The target was a DUF4926 domain-containing protein from Verrucomicrobiota, possibly just one domain of it. The site combined nonpolar and acidic residues on its strands with neighbouring, largely polar loops.

Target sequence: MIEDLACVRLKRSIAPYPIPVGTTGAVVMVYDADPPGYEVEFFDNEGQTIQDPQTRQFTFTLMEEDLEVIP

The starting binder was an antibody Fv: VH: QVQLVESGPALVKPTQTLTLTCSFSGFSLSFAQLGVSWIRQPPGKALEWLALIFGNDVKAYSSSLKTRLTISKDTSKSQVVLTMTNMDPVDTATYYCARSLLLRYLRTLAMKLWGRGTLVTVSS VL: QPVLTQPPSASGTPGQRVTISCSGSSSNVMSNGVSWYQQVPGTAPKLLIYGNDKRASGVPDRFSGSKSATSASLAISGLQSEDEADYYCAALEDISTAILVFGGGTKLTVL

This is the structural model for those sequences.
């Protein structure tokens, strides 16, 4: 289980999310579900939050297996 | 096991320079949005944020205290160091370090993990 | 002139709902996210709420945050004796420089 405010990296491409594999981010919500879901804010190479141009969302719902925790 | 531990406690005389070390483990300062802050709290008084250093060595200082403060890090030792010059009895406080994450979309600096604090007493 | 102003005290009885306000005076509190910290005497502060309304993991759902045009608010429903603590709001004064400020704190007494 990943805690909120953990630093993470995307391990695999998740369509339709416009987030490259290896992109770093932070968990900003943990859904109380089984298995848990995670909202993640991702950062581009300039350190700015990535927005999905289609949905306009700034956070992305992911599962634990999609994420690598950066200690 | 993420942990932060402040050096001390310390007893300093007025006009002396305080140096505090935050030793951390279980994480590294590996990207620009992650940093370590220093916060102090005089006995019976409010929290006061002092300074922050990010993993890319970008620094921020309290506007009122910036001429007295220097923050730095030693990545090889997993340490962050705060120096505060010209100490005065009003600077007597518990000093904390805290892991700090800048969330630009939420426009928030979040400090979830704190050290236990260290008492600094300034007395002649 | 403090950047963030809180009432110095608040009180309630077990089971009641209590709110604690946080007002910006020189910066628009609406432009930056507000965080809330709980501090039990003798311990380090604990993050409760960040980004106005996001509850930190492990924080009971009876704690909630909100923000209006003029202030931020921490609400505690179903008040319990262990909620007796000091509560601080915090916000970035300027996101470009990453300078953080705390409110003056609110001492909550559970009667």
């Amino acid at each position: 289980m990943i805690e909120d405010l953990a630093c993470v990296r995307l391990k695999r491409s998740i369509a339709p999310y416009p987030i490259p594999v290896g992109t770093t981010g932070a968990v900003v919500m943990v859904y109380d579900a089984d298995p848990p879901g995670y909202e993640v804010e991702f950062f581009d190479n300039e350190g700015q939050t990535i927005q999905d141009p289609q949905t306009r969302q700034f956070t992305f719902t992911l599962m634990e297996e999609d994420l690598e925790v950066i200690p | 096991q993420v942990q932060l531990v402040e050096s001390g406690p310390a007893l300093v005389k007025p006009t002396q320079t305080l140096t505090l070390t935050c030793s951390f483990s279980g994480f590294s300062l590996s990207f620009a949005q992650l940093g370590v802050s220093w916060i102090r709290q005089p006995p019976g008084k409010a929290l006061e944020w002092l300074a922050l250093i990010f993993g890319n060595d970008v620094k921020a200082y309290s506007s009122s205290l910036k001429t007295r403060l220097t923050i730095s890090k030693d990545t090889s030792k997993s340490q962050v160091v705060l120096t505060m010059t010209n100490m005065d009895p009003v600077d007597t406080a518990t000093y904390y370090c805290a892991r700090s994450l800048l969330l630009r979309y939420l426009r928030t600096l979040a400090m979830k993990l704190w050290g236990r604090g260290t008492l600094v007493t300034v007395s002649s | 002139q403090p950047v963030l102003t809180q009432p110095p005290s608040a009180s309630g009885t077990p089971g009641q709902r209590v709110t604690i306000s946080c007002s910006g005076s020189s910066s628009n509190v609406m432009s930056n996210g507000v965080s809330w910290y709980q501090q039990v005497p003798g311990t380090a502060p604990k993050l409760l709420i960040y980004g106005n309304d996001k509850r930190a993991s492990g924080v009971p759902d009876r704690f909630s945050g909100s923000k209006s045009a003029t202030s931020a608010s921490l609400a505690i429903s179903g008040l319990q004796s262990e909620d007796e603590a000091d509560y601080y709001c915090a916000a970035l004064e300027d996101i470009s420089t990453a300078i953080l400020v705390f409110g003056g704190g609110t001492k909550l007494t559970v009667l």

Binder residues are marked VH or VL, and unmarked residues belong to the target; numbering is sequential along each chain. All structures and binding effects here were computed, and none was measured experimentally.

## Variant 1: VH 32

Proline went in place of VH Ala32, a CDR-H1 residue without lasting target contact. The substitution was worth a look, because it left predicted binding about the same. Proline made no lasting contact either, and the starting design remained the parent sequence, meaning the best design so far.

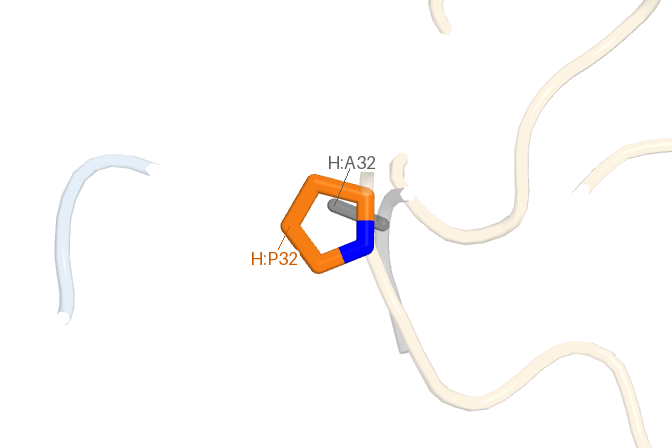
Proline (orange) in place of VH Ala32 (gray), with no target residue (blue in other close-ups) near enough to draw. The close-ups each come from a single predicted structure, whose polar contacts are dashed; the text goes by what most predictions agree on, which may be fewer bonds.

## Variant 2: VH 54 and VL 54

Leucine went in place of VH Phe54, which had no persistent contact, and arginine in place of VL Lys54, which lay against Met29. Afterwards, the binder was predicted to hold the target more tightly than the parent sequence, and both were kept.

VL Arg54 retained Met29 and added a salt bridge to Glu39 and a hydrogen bond to the Val28 backbone. VH Leu54 gained no contact, and hydrogen bonds to Pro71 and Leu5 disappeared elsewhere. Neither substitution could be credited alone.

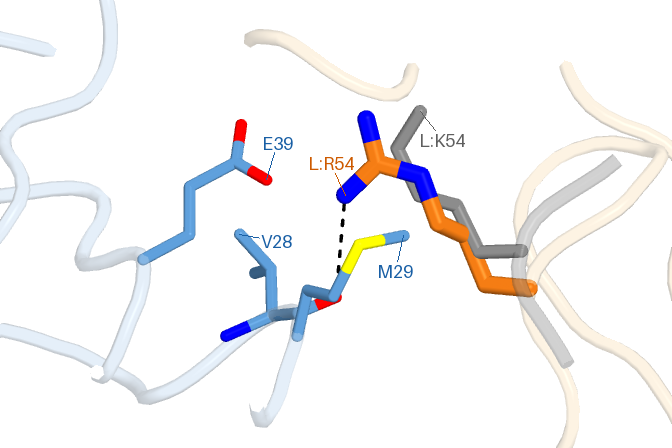
Arginine in place of VL Lys54, with Val28, Met29 and Glu39.

## Variant 3: VH 101

Lysine went in place of VH Leu101, which rested on Leu5 and Ala26 from CDR-H3. This binder greatly underperformed the parent sequence in the predictions. It could not be placed reliably, so its contacts were unknown, but burying a charge against nonpolar residues was plausibly costly.

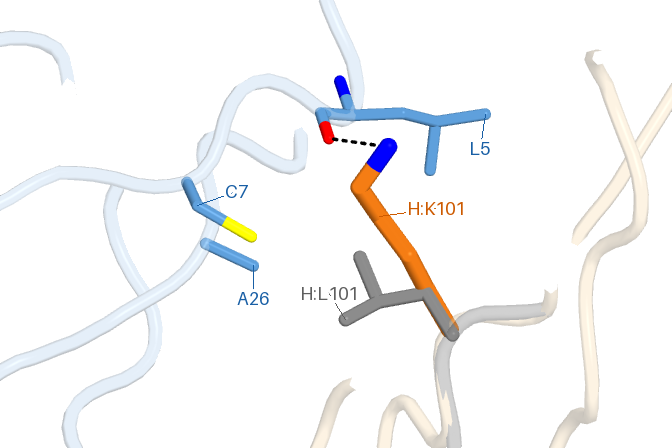
Lysine in place of VH Leu101, with Leu5, Cys7 and Ala26.

## Variant 4: VL 56

Asparagine went in place of VL Ala56, which grazed Asp4 from CDR-L2. It merited attention because it improved predicted binding, and it was carried forward.

The asparagine only brushed Asp4 and Leu5, suggesting an indirect benefit. Neighbouring VL Ser57 gained contact with Glu3 and rearranged its hydrogen bonding to Asp4, while VH Lys112 lost its salt bridge to Asp4.

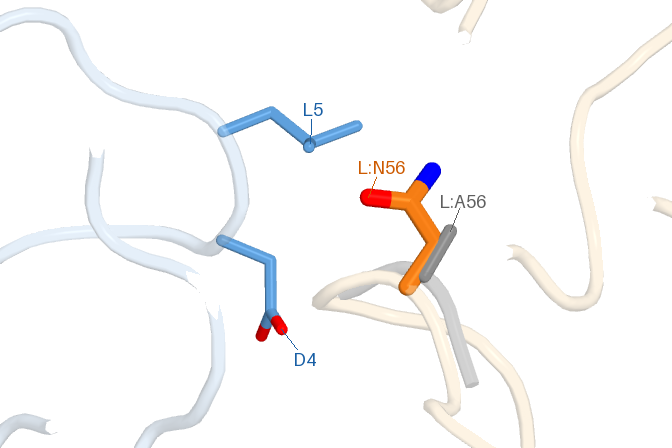
Asparagine in place of VL Ala56, with Asp4 and Leu5.

## Variant 5: VH 28 and VL 50

Asparagine went in place of VH Ser28, which skimmed Pro71, and lysine in place of framework residue VL Tyr50, which covered Leu5 and hydrogen-bonded to Asp4 and the Val28 backbone. The modelled hold was then looser than the parent sequence's.

VH Asn28 stayed peripheral. VL Lys50 formed a salt bridge with Asp4, but VL Arg54 lost its bond to Val28. The aromatic ring may have organized this patch better.

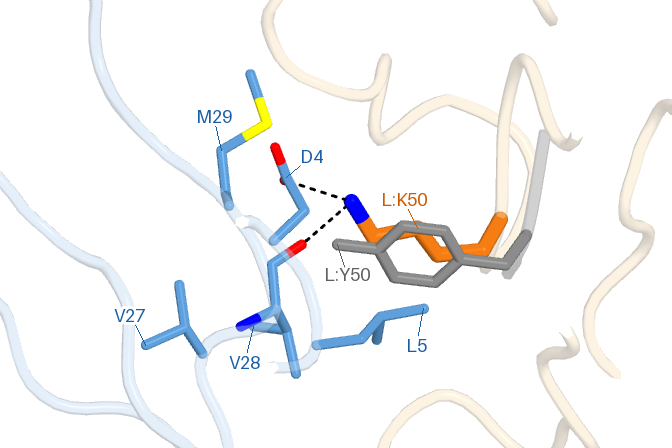
Lysine in place of VL Tyr50, with Asp4, Leu5 and Val28.

## Variant 6: VH 32

Proline was tried again in place of VH Ala32, which now grazed Gly47. The binder was predicted to perform like the parent sequence, which was retained. Proline settled against Gly47, apparently too small a gain to matter.

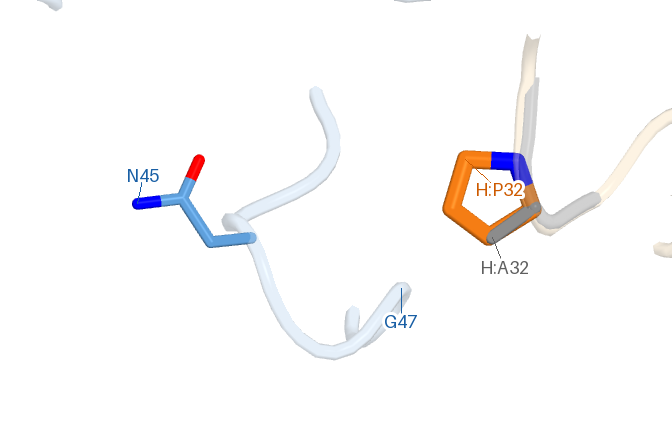
Proline in place of VH Ala32, with Asn45 and Gly47.

## Variant 7: VL 57

Lysine went in place of VL Ser57, which touched Glu3 and hydrogen-bonded to the side chain and backbone of Asp4. The substitution was instructive, because it impaired predicted binding.

Lysine formed a salt bridge with Glu3 but bonded to Asp4 only through its own backbone. The added charge probably could not repay the loss of a well-placed hydroxyl.

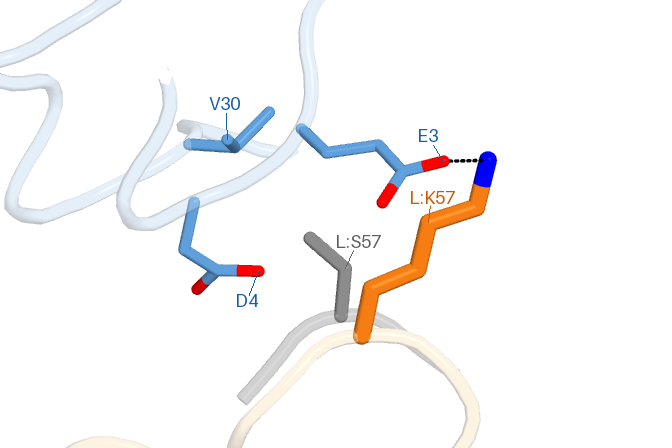
Lysine in place of VL Ser57, with Glu3 and Asp4.

## Variant 8: VH 33

Phenylalanine went in place of VH Gln33, which lay against Phe43 and Gly47. After this substitution, the binder was predicted to hold on far more tightly, and it became the parent sequence.

The ring reached Cys7, Thr24, Gly25 and Phe43, probably shielding a largely nonpolar strand surface that suited an amide poorly. Nearby, VH Ala32 met Glu46, and VH Arg104 bonded to the Gly47 backbone.

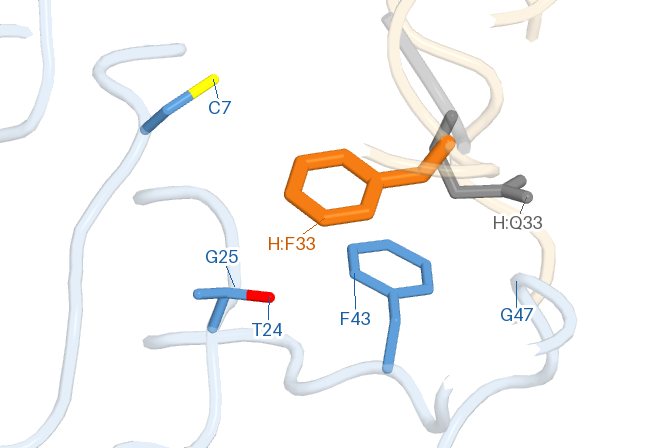
Phenylalanine in place of VH Gln33, with Cys7, Thr24, Gly25 and Phe43.

## Variant 9: VL 54

Lysine returned in place of VL Arg54, which engaged Val28, Met29 and Glu39. In the calculations this binder performed like the parent sequence, so arginine stayed.

Lysine only skimmed Val28 and Met29 and made no salt bridge. Arginine's extra bonds therefore seemed to contribute little in this background, however favorable they looked.

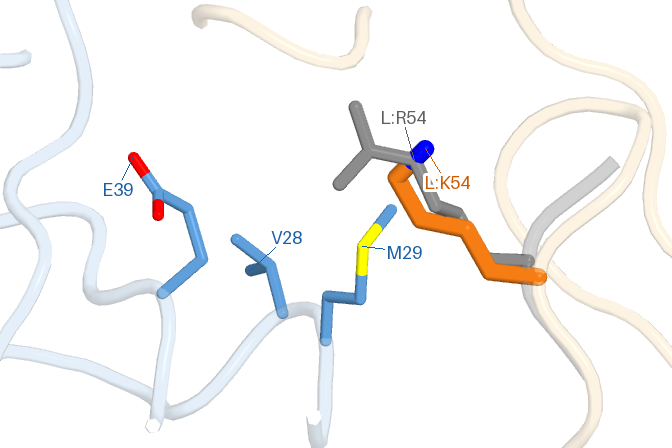
Lysine in place of VL Arg54, with Val28, Met29 and Glu39.

## Variant 10: VH 33

Asparagine went in place of VH Phe33, which covered Cys7, Thr24, Gly25 and Phe43. This deserved a look, because it weakened computed binding.

Asparagine kept Phe43 and hydrogen-bonded to the Gly47 backbone, but left the other three. VH Phe31 and VH Leu34 picked up Cys7, apparently without making up for the ring.

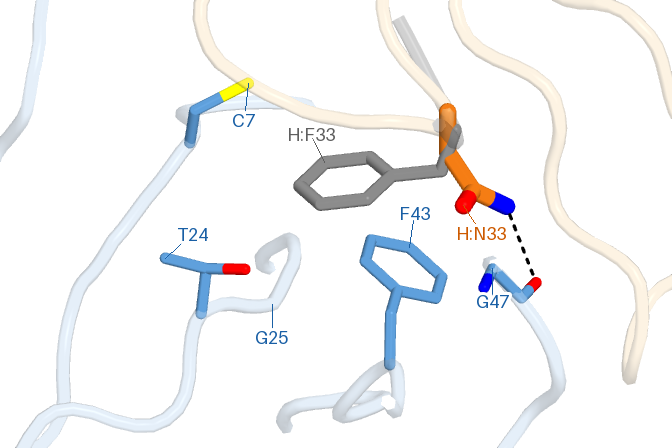
Asparagine in place of VH Phe33, with Cys7, Phe43 and Gly47.

## Variant 11: VH 101 and VL 50

Aspartate went in place of VH Leu101, which rested on Leu5, and histidine in place of VL Tyr50, which contacted Asp4, Leu5 and Val28. The binder was then expected to hold on far more loosely than the parent sequence.

Aspartate scarcely reached Leu5, and histidine lost the bond to the Val28 backbone. A carboxylate beside a nonpolar patch on an acidic target was a likely liability, though the two effects were not separated.

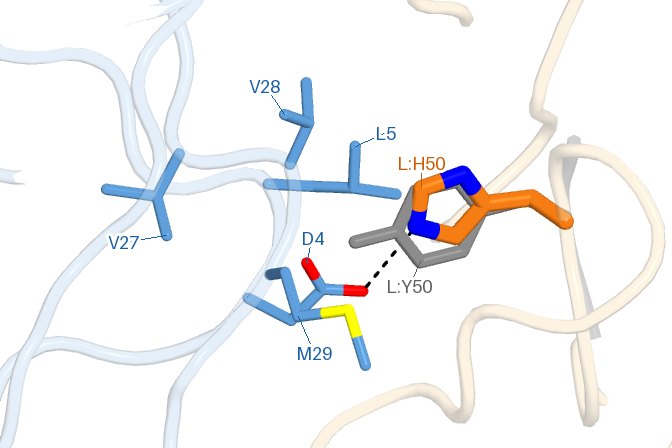
Histidine in place of VL Tyr50, with Asp4, Leu5 and Val28.

## Variant 12: VH 26 and VH 31

Phenylalanine went in place of VH Gly26, which grazed Pro71, and leucine in place of VH Phe31, which touched Thr24 and Ile70. Predicted performance resembled the parent sequence's, and neither was kept.

VH Phe26 remained marginal, while VH Leu31 preserved both contacts and added Cys7, suggesting that an aliphatic side chain could serve there.

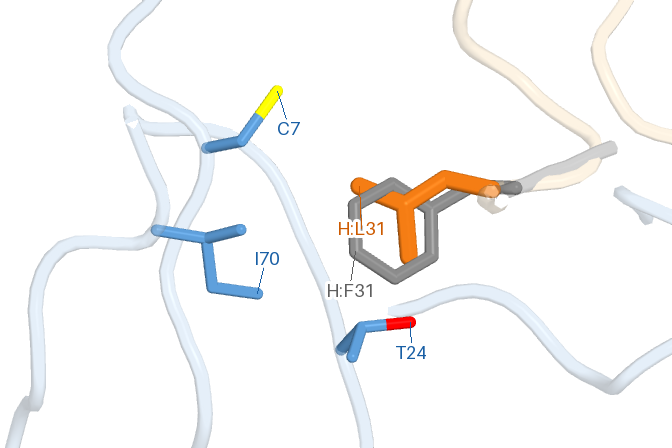
Leucine in place of VH Phe31, with Cys7, Thr24 and Ile70.

## Variant 13: VH 103 and VL 56

Tyrosine went in place of VH Leu103, which sat against Val28 and Phe43, and serine in place of VL Asn56, which brushed Asp4 and Leu5. The pair was worth examining, because it severely impaired predicted binding.

Tyrosine spread across Leu5, Ala26, Val27, Val28 and Glu41 but left Phe43, while serine hydrogen-bonded to Asp4. VH Arg104 lost its bond to Gly47, and VH Ala110 left Leu5. The larger ring may have displaced CDR-H3, although serine could have contributed.

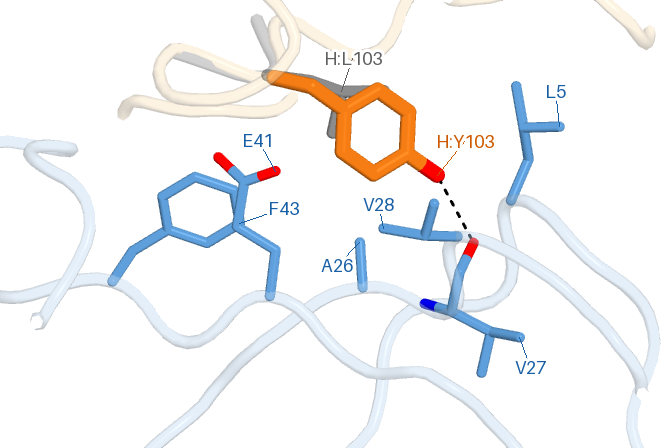
Tyrosine in place of VH Leu103, with Val27, Val28, Glu41 and Phe43.

## Variant 14: VH 103 and VL 56

Valine went in place of VH Leu103, on Val28 and Phe43, and tyrosine in place of VL Asn56, near Asp4 and Leu5. Afterwards, the computed grip was far looser than the parent sequence's.

Tyrosine lay against Asp4 and Leu5, but valine kept only Val28, and VH Tyr105 lost Thr49. Valine was perhaps too short to span the patch, though its effect was not isolated.

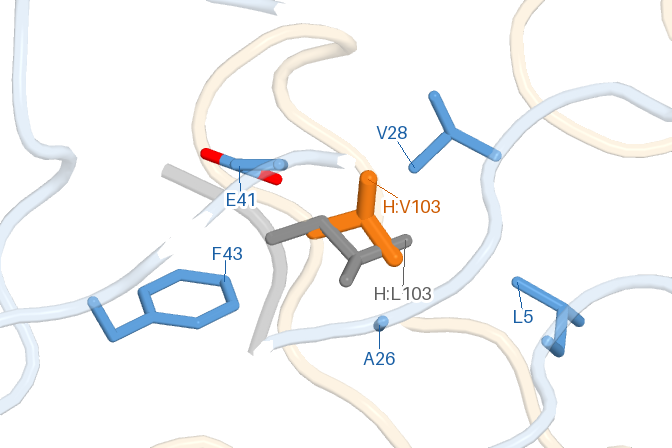
Valine in place of VH Leu103, with Val28 and Phe43.

## Variant 15: VH 33

Threonine went in place of VH Phe33, the ring over Cys7, Thr24, Gly25 and Phe43. This binder fell far below the parent sequence in predicted binding. Threonine touched only Phe43 and Gly47; like glutamine and asparagine, it presumably lacked the broad nonpolar face to cover the strands.

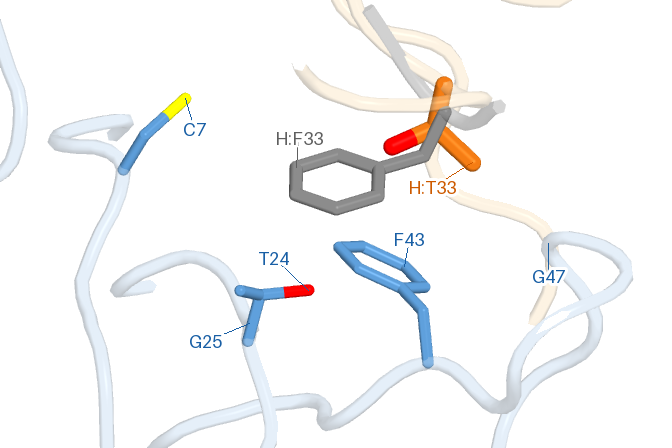
Threonine in place of VH Phe33, with Cys7, Thr24, Phe43 and Gly47.

## Variant 16: VH 99 and VH 110

Lysine went in place of VH Arg99, which skimmed Cys7, Ile70 and Pro71, and tyrosine in place of VH Ala110, which touched Leu5. The pair merited a look, because it greatly weakened modelled binding.

Lysine grazed only Pro71, and tyrosine still met Leu5. Elsewhere, VH Leu103 lost Val28 and VL Arg54 lost its salt bridge. Crowding by tyrosine was one possible cause, but neither substitution was tested alone.

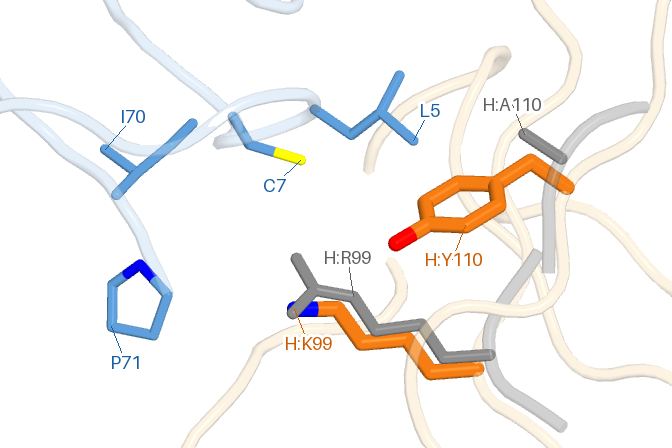
Lysine in place of VH Arg99 and tyrosine in place of VH Ala110, with Leu5, Cys7, Ile70 and Pro71.

## Variant 17: VH 26

Asparagine went in place of VH Gly26, which lightly met Pro71. The predicted hold was about as tight as that of the parent sequence, so glycine stayed. Asparagine also scarcely reached Pro71, consistent with a tolerant position at the rim.

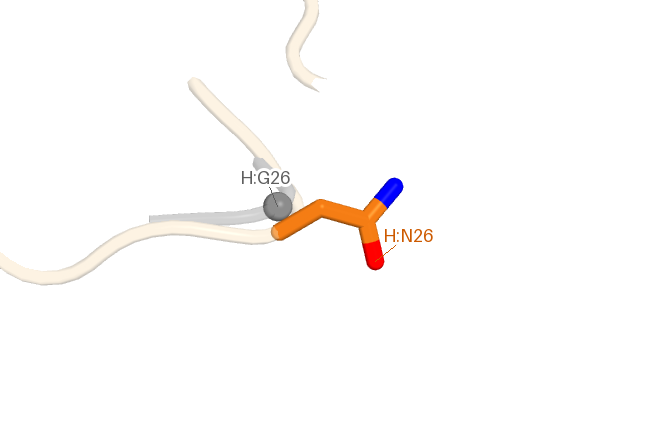
Asparagine in place of VH Gly26, with no target residue near enough to draw.

## Variant 18: VH 104 and VH 105

Lysine went in place of VH Arg104, which bonded to Glu41 and Gly47 and touched Gln48. Valine went in place of VH Tyr105, which lay against Glu41, Thr49, Phe58 and Thr59. The binder bearing both was predicted to underperform the parent sequence.

Most contacts survived, but lysine lost Gln48 and valine lost a backbone hydrogen bond to Thr49. Either loss might have loosened the loop's fit.

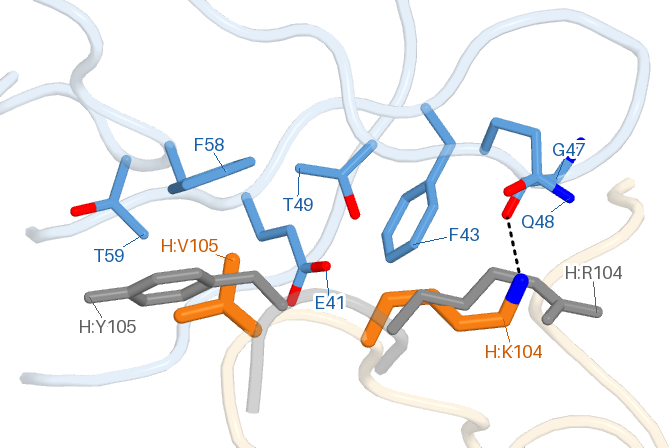
Lysine in place of VH Arg104 and valine in place of VH Tyr105, with Glu41, Gln48, Thr49 and Phe58.

## The resulting design

Variant 8 was the best overall, with a confidently modelled interface and far better predicted binding than the start. It carried VH Phe33, VH Leu54, VL Arg54 and VL Asn56.

Final sequence: VH: QVQLVESGPALVKPTQTLTLTCSFSGFSLSFAFLGVSWIRQPPGKALEWLALILGNDVKAYSSSLKTRLTISKDTSKSQVVLTMTNMDPVDTATYYCARSLLLRYLRTLAMKLWGRGTLVTVSS VL: QPVLTQPPSASGTPGQRVTISCSGSSSNVMSNGVSWYQQVPGTAPKLLIYGNDRRNSGVPDRFSGSKSATSASLAISGLQSEDEADYYCAALEDISTAILVFGGGTKLTVL

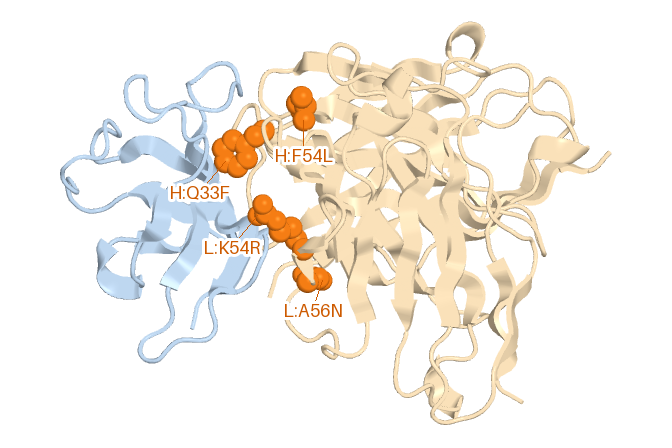
The final complex, with the target pale blue, the binder pale orange and the substituted side chains as orange spheres.

The predictions most clearly favored a large nonpolar ring at VH 33, over Cys7, Thr24, Gly25 and Phe43, and leucine at VH 101, against Leu5. Paired variants, which were less conclusive, supported leucine at VH 103, a small side chain at VH 110, and keeping VH Arg104 and VH Tyr105. Around Asp4, the favored residues were neutral and polar: VL Tyr50, VL Asn56 and VL Ser57. The substitutions tried at VH 26, 31 and 32 were tolerated, as was either basic residue at VL 54.

The predictions disfavored small polar residues at VH 33, charge at VH 101, and variants that resized VH 103 or enlarged VH 110. Although the target was acidic, new salt bridges did not reliably improve computed binding, whereas covering its nonpolar strand surface brought the largest gain.